User: The target is part of Escherichia coli 7-alpha-hydroxysteroid dehydrogenase. What site does this 64-residue minibinder occupy?

Target: MFNSDNLRLDGKCAIITGAGAGIGKEIAITFATAGASVVVSDINADAANHVVDEIQQLGGQAFACRCDITSEQELSALADFAVSKLGKVDILVNNAGGGGPKPFDMPMARFSPCL

Starting binder: PPPDTPIDVEVPPEDRDVVADLLRRAAAAAGVPRRRVRRIIRRNRITVRPAADPNAEEEEIEVD

Folding the sequences together gives this model.
């Protein structure tokens, strides 16, 4: 169900990593109910799919994408998936991982607007 | 996850306050202290490009 306050992300597109459980899941749900289209990314594909199902039951738009954030190849595939499904990415939530180098802290040329 | 693990968010400048408030709302719903939520301010030029387009993907992100 859409929230009814002035905290809206209508027309915005987001990737959330580590979004299959915990705070990542709550961020994905919160952004989607604020009107964003979200990619729910997690290394656990079933967890990501369940979060997408919850978002869709609330009337939001979401897509699941399994991604091991320690793999540059899978991060590239996540970026491609997000562009394919959402058309753009405005917001990136780097929630996965535990304090080491984050995949989206690497050269952001893959995500660069360079246009 | 460790209680001090940061969550880094890249967000357009016009959405910073809304996203910050939504992150606090999500943290409360998850029962996580809000100090685990951290903003990183980046230029509004974050665009995800297909990896197979070398002309679109080869430039560094400019941080302002």
């Amino acid at each position: 169900m859409f929230n009814s306050d002035n905290l809206r992300l209508d027309g915005k597109c987001a990737i959330i990593t580590g979004a299959g459980a915990g705070i990542g899941k709550e961020i994905a749900i919160t952004f989607a109910t604020a009107g964003a289209s979200v990619v729910v990314s997690d290394i656990n594909a079933d967890a990501a799919n369940h979060v997408v199902d919850e978002i869709q039951q609330l009337g939001g738009q979401a897509f699941a994408c399994r991604c091991d954030i320690t793999s540059e190849q899978e991060l590239s595939a996540l970026a491609d998936f997000a562009v394919s499904k959402l058309g753009k990415v405005d917001i990136l939530v780097n929630n996965a991982g535990g304090g080491g180098p984050k995949p989206f802290d690497m050269p952001m040329a893959r995500f660069s607007p360079c246009l | 996850p460790p209680p001090d693990t940061p969550i880094d968010v890249e967000v357009p400048p016009e959405d910073r306050d809304v996203v910050a408030d939504l992150l606090r709302r999500a943290a409360a719903a998850a029962g996580v202290p809000r100090r685990r939520v951290r903003r990183i301010i980046r230029r509004n030029r974050i665009t995800v490009r297909p990896a197979a387009d070398p002309n679109a993907e080869e430039e560094e992100i400019e941080v302002d």

Model: The binder's first strand pairs with target L92 to N94, while its helix covers a largely hydrophobic surface including target L7, L9, I23, I27 and F31. All structures and effects here are computed predictions, unconfirmed by experiment.

User: Binder V19 grazes target L9, F31 and I91, and L22 nestles among target L7, L9, T30, F31 and A34. What do V19F and L22V do?

Model: The modelled interface deteriorates sharply, and no reliable pose emerges. Phenylalanine may crowd the site while valine underfills it.

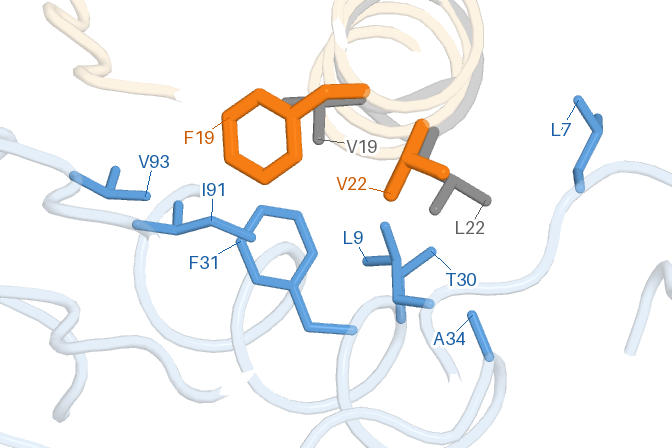
V19F and L22V near target L9, F31 and I91, with old side chains gray, new ones orange and target residues blue. Only one of the repeated predictions is pictured each time, with dashes for its possible hydrogen bonds; the discussion ignores those that don't recur across predictions.

User: What about E10F with A27L? Binder E10 pairs its backbone with target L92, touches M108 and lies near D105; binder A27 hardly reaches target I23.

Model: This variant is predicted to bind much more tightly and becomes the parent sequence. In a shifted pose, F10 keeps the L92 and M108 contacts, and L27 replaces binder I7 against target I23. Better hydrophobic coverage or less repulsion from D105 could explain it.

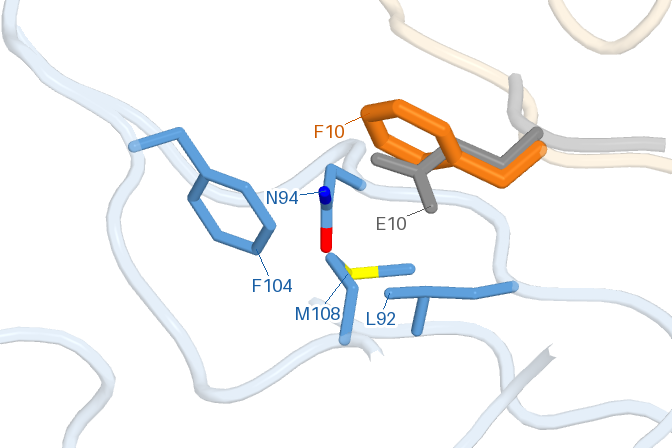
E10F beside target L92 and M108.

User: Binder I7 rests on target N95, and V19 now on target L9. How do I7K and V19L fare?

Model: The predicted effect is strongly negative. L19 adds target F31, but K7 finds no lasting partner, and the strand loses target V93 and N94. Position 7 may need a hydrophobic side chain to seat the strand.

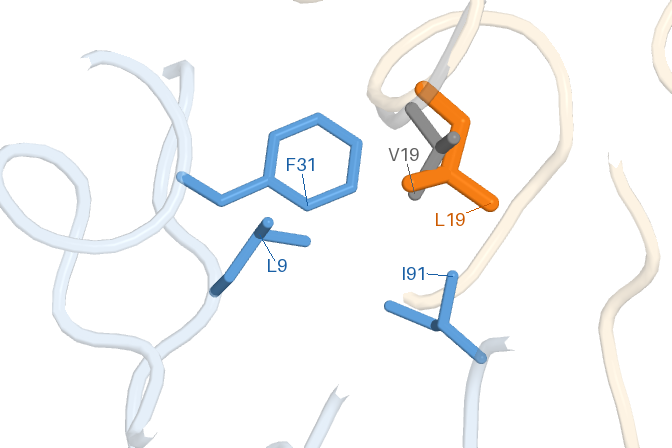
V19L among target L9, F31 and I91.

User: And F10E with R39L? Binder F10 contacts target L92 and M108, while R39 has no stable target contact.

Model: The modelled interface improves, and both mutations enter the parent sequence. E10 keeps the backbone bond and touches target P107 and M108; L39 stays off the interface. The contacts leave the gain unexplained, but phenylalanine looks dispensable, pointing to L27 for the earlier improvement.

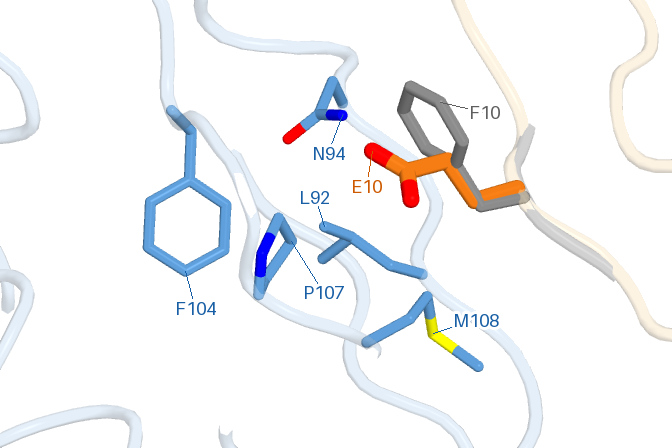
F10E beside target L92, P107 and M108.

User: V37I and I40T alter second-strand residues that do not engage the target. What happens?

Model: Predicted binding is about the same, so neither is kept. Binder V32 loses its contact with target I23, but both new residues remain outside the interface, probably explaining the tolerance.

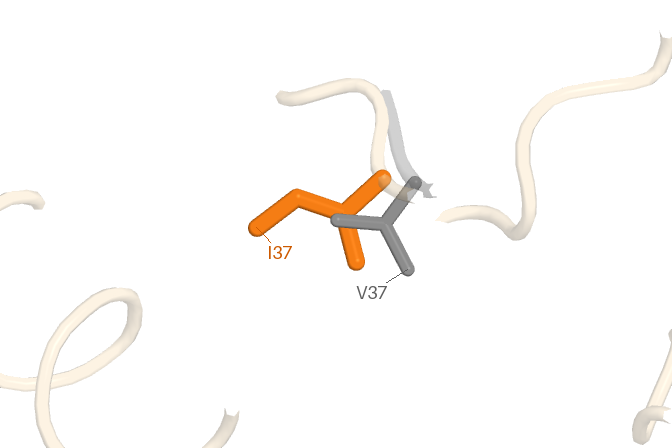
V37I, with no target residue near enough to draw.

User: What if V37I accompanies N44R, at a loop position also lacking target contact?

Model: The predicted effect is neutral, and the parent sequence stands, presumably because neither residue gains a partner.

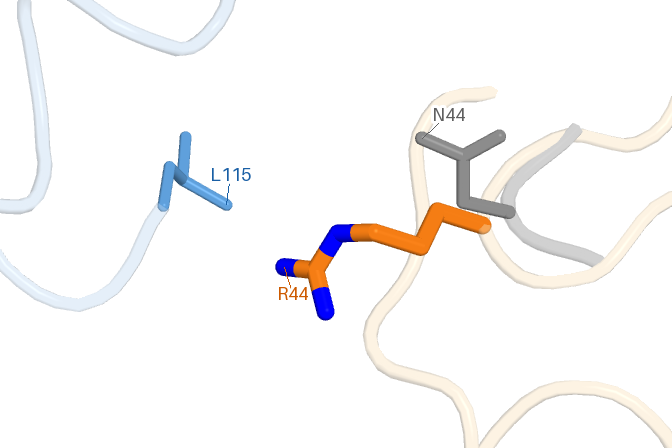
N44R with target L115.

User: Binder P12 leans on target D90. What about P12S with N44R?

Model: The modelled interface is no better or worse, so neither carries forward. S12 only brushes D90 and R44 stays free, suggesting the proline contact matters little.

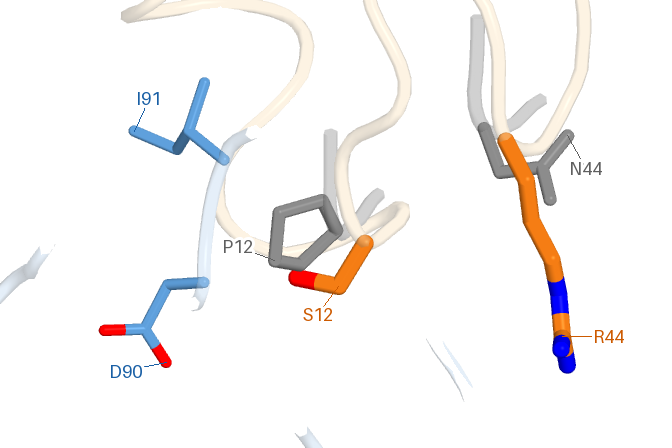
P12S and N44R with target D90 and I91.

User: Consider V9Q, E10M, A26Y and L27V. The old residues touch, respectively, target V93; L92, P107 and M108; E26, I27 and T30; and I23.

Model: This variant is predicted to bind far more weakly and cannot be placed reliably. Polar glutamine at a hydrophobic contact or bulky tyrosine in a tight space may be responsible, though no mutation is isolated.

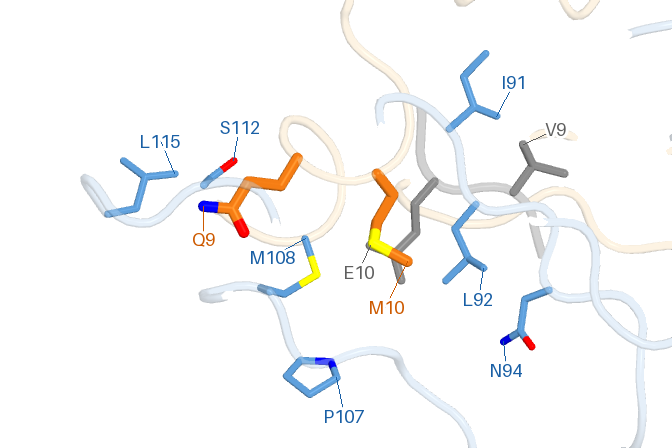
V9Q and E10M near target I91, L92 and M108.

User: Binder L23 sits against target I27 and F31, next to L22's broad patch. How do L22V and L23F compare?

Model: The modelled interface deteriorates greatly. Both residues keep their partners, although binder E14 loses its salt bridge to target K12. The contacts do not fully explain this; leucine's shape may simply fit better at one or both positions.

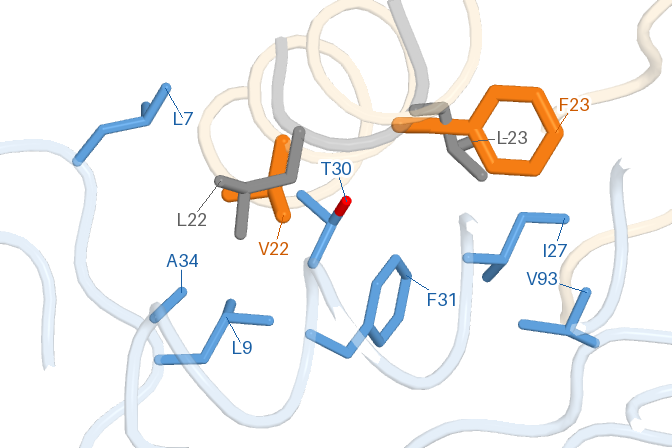
L22V and L23F against target L9, I27 and F31.

User: Binder D8 makes a backbone hydrogen bond with target N94, and V18 covers target L7 and L9. What follows from D8P and V18P?

Model: Much weaker binding is predicted. The pose moves, the first strand unpairs, and P18 retains only L7. Proline lacks a backbone amide hydrogen, so it plausibly disrupts both strand and helix.

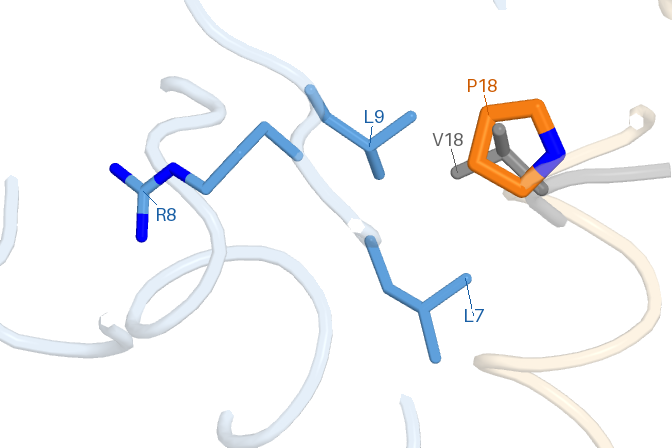
V18P beside target L7, R8 and L9.

User: And D8W with V9W, where the binder meets target N94 and V93?

Model: The predicted effect is heavily negative. Both tryptophans reach target F111 in a different pose, where binder N44 and I46 pair with target L92 in place of E10. The rings are probably too large for the original arrangement.

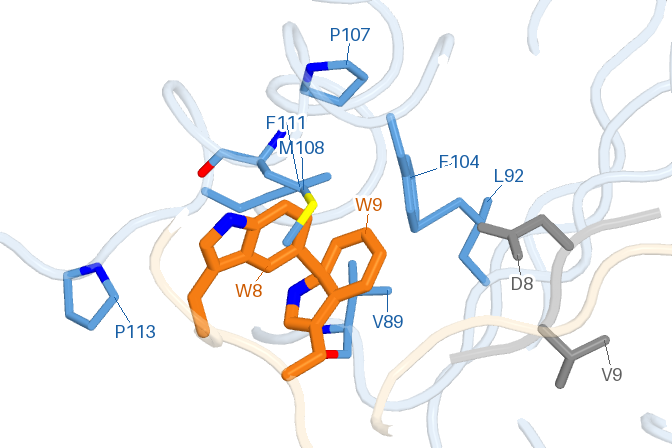
D8W and V9W near target V89, F111 and P113, with the old binder laid onto the new pose.

User: What about L23P and A26R? Binder L23 contacts target I27 and F31, and A26 faces target E26, I27 and T30.

Model: Predicted binding weakens drastically, leaving no trustworthy pose. Proline may break the helix, and arginine may not fit alanine's space.

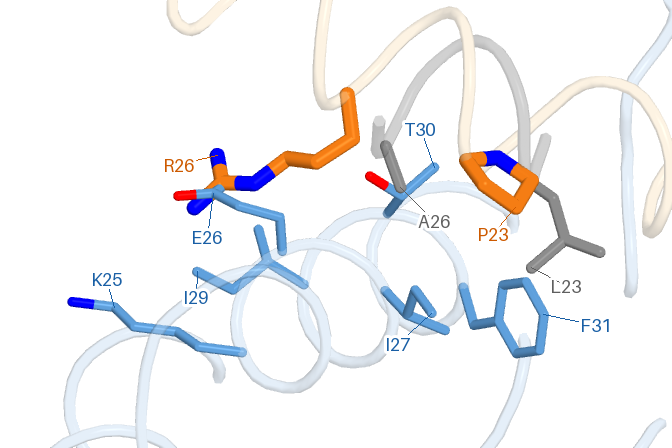
L23P and A26R laid onto the earlier pose, near target E26, I27, T30 and F31.

User: Binder P6 skims target N94, and V32 rests on target I23. What do P6K and V32E do?

Model: The variant is predicted to bind more weakly. K6 reaches target F104, but E32 leaves I23, and the binder's E14 salt bridge disappears. A carboxylate likely suits I23 poorly, though K6 could contribute.

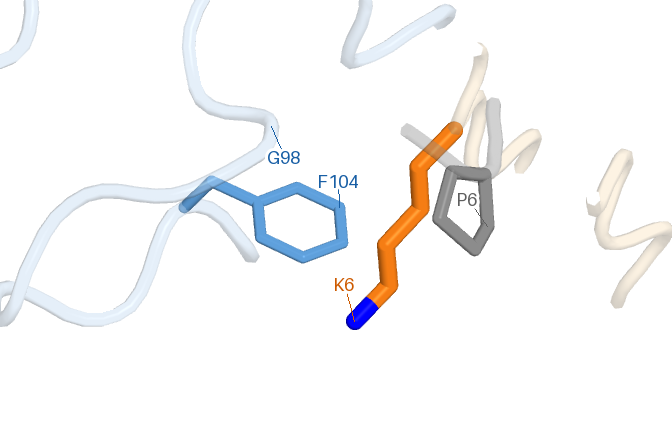
P6K near target G98 and F104.

User: How about I7E and V18M? Binder I7 touches target N95, and V18 target L7 and L9.

Model: The modelled interface deteriorates severely. E7 has no stable partner, the first strand unpairs, and M18 keeps only L7. Both charges at position 7 now accompany a displaced strand, suggesting hydrophobicity matters, although each comes with a helix mutation.

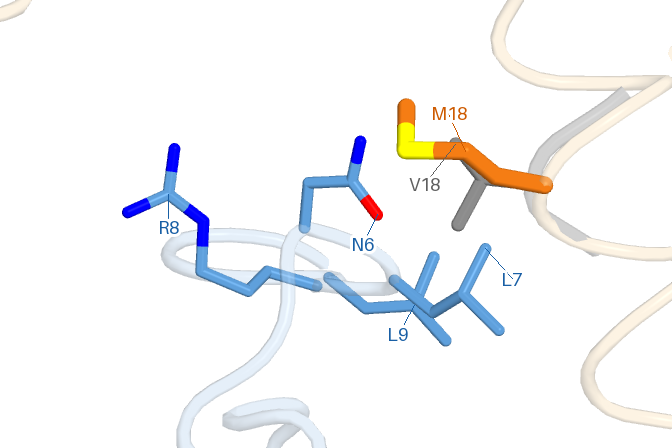
V18M beside target L7 and L9.

User: Take D8N, P12S, V37I and P50L together. Binder D8 pairs with target N94, P12 touches target D90, and the others have no regular partner.

Model: The predicted effect is positive, making this the parent sequence. N8 keeps the pairing and adds a hydrogen bond to target D105. S12 grazes D90, L50 just reaches target I23, and I37 remains free. An amide may suit acidic D105 better than aspartate does, but this variant cannot assign credit.

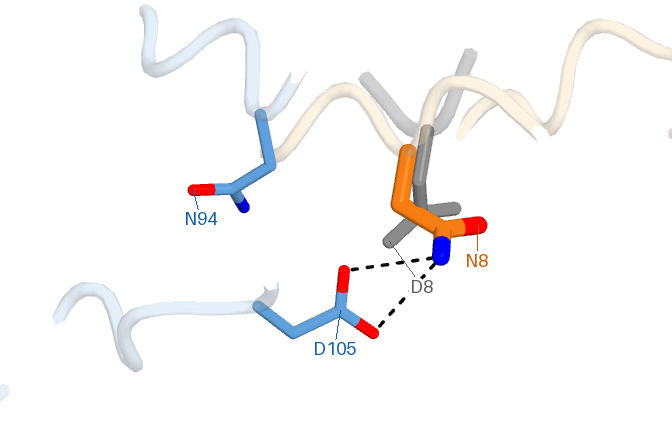
D8N beside target N94 and D105.

User: Then what about N8D, changing that partner of target N94 and D105, with N44R off the interface?

Model: Predicted binding holds level, and the parent sequence stays. D8 keeps the backbone bond but loses D105, so that contact seems unnecessary. With P12S and V37I neutral elsewhere, the preceding gain may come from P50L or the combination.

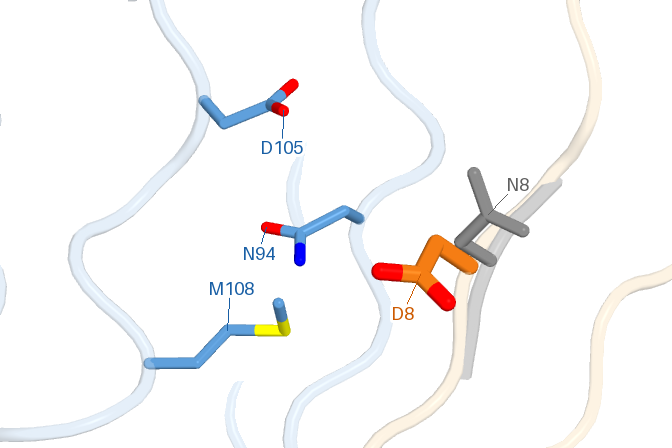
N8D near target N94, D105 and M108.

User: What of N8D, L27A, L39R and A51P? Binder N8 contacts target N94 and D105, L27 covers target I23, and the others lack target contacts.

Model: The variant is predicted to bind much more weakly. D8 loses D105, A27 scarcely reaches I23, and R39 and P51 remain free; binder I7 now meets target I23 and I27. Since N8D appears tolerated, losing L27 is the likeliest cause, though the other two mutations may contribute.

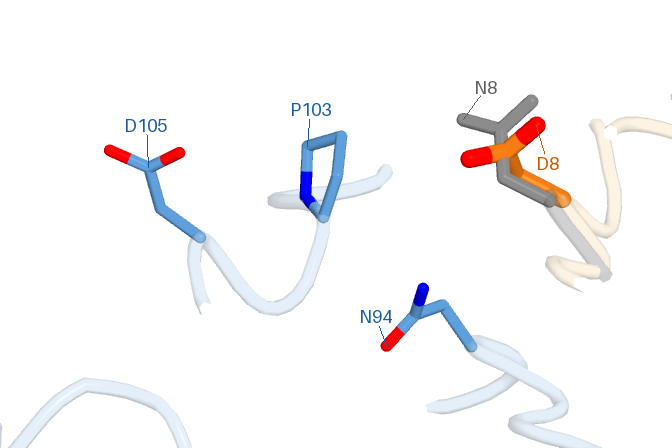
N8D near target N94, P103 and D105.

User: Which design is best overall?

Model: The one carrying D8N, P12S, A27L, V37I, R39L and P50L, which has a confidently modelled interface and is predicted to bind far more tightly than the start.

Final binder: PPPDTPINVEVSPEDRDVVADLLRRALAAAGVPRRRIRLIIRRNRITVRLAADPNAEEEEIEVD

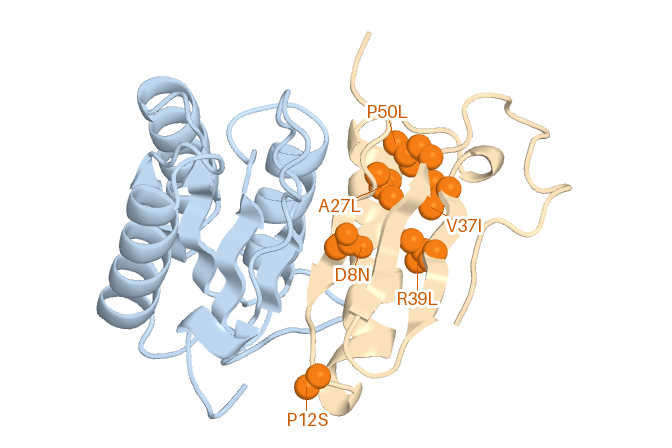
The final complex, with the target pale blue, the binder pale orange and side chains differing from the start as orange spheres.

User: What does this target want from a binder?

Model: The predictions favor a strand whose backbone pairs with target N94 and L92 through binder positions 8 and 10, with hydrophobic I7 and compact V9 alongside. Position 8 accepts aspartate or asparagine, and position 10 glutamate or phenylalanine.

On the binder's helix, they favor valines at 18 and 19, leucines at 22 and 23, and small alanine at 26. Binder L27 and loop residue V32 cover target I23. At the edges, binder E14 and D15 form salt bridges with target K12, and binder R25 with target D5.

Since the mutations come in groups, the cautions are inferences: avoid charges at binder positions 7 and 32, proline within the paired strand or helix, aromatic bulk at 8, 9, 19, 23 and 26, and shorter side chains at 22 and 27.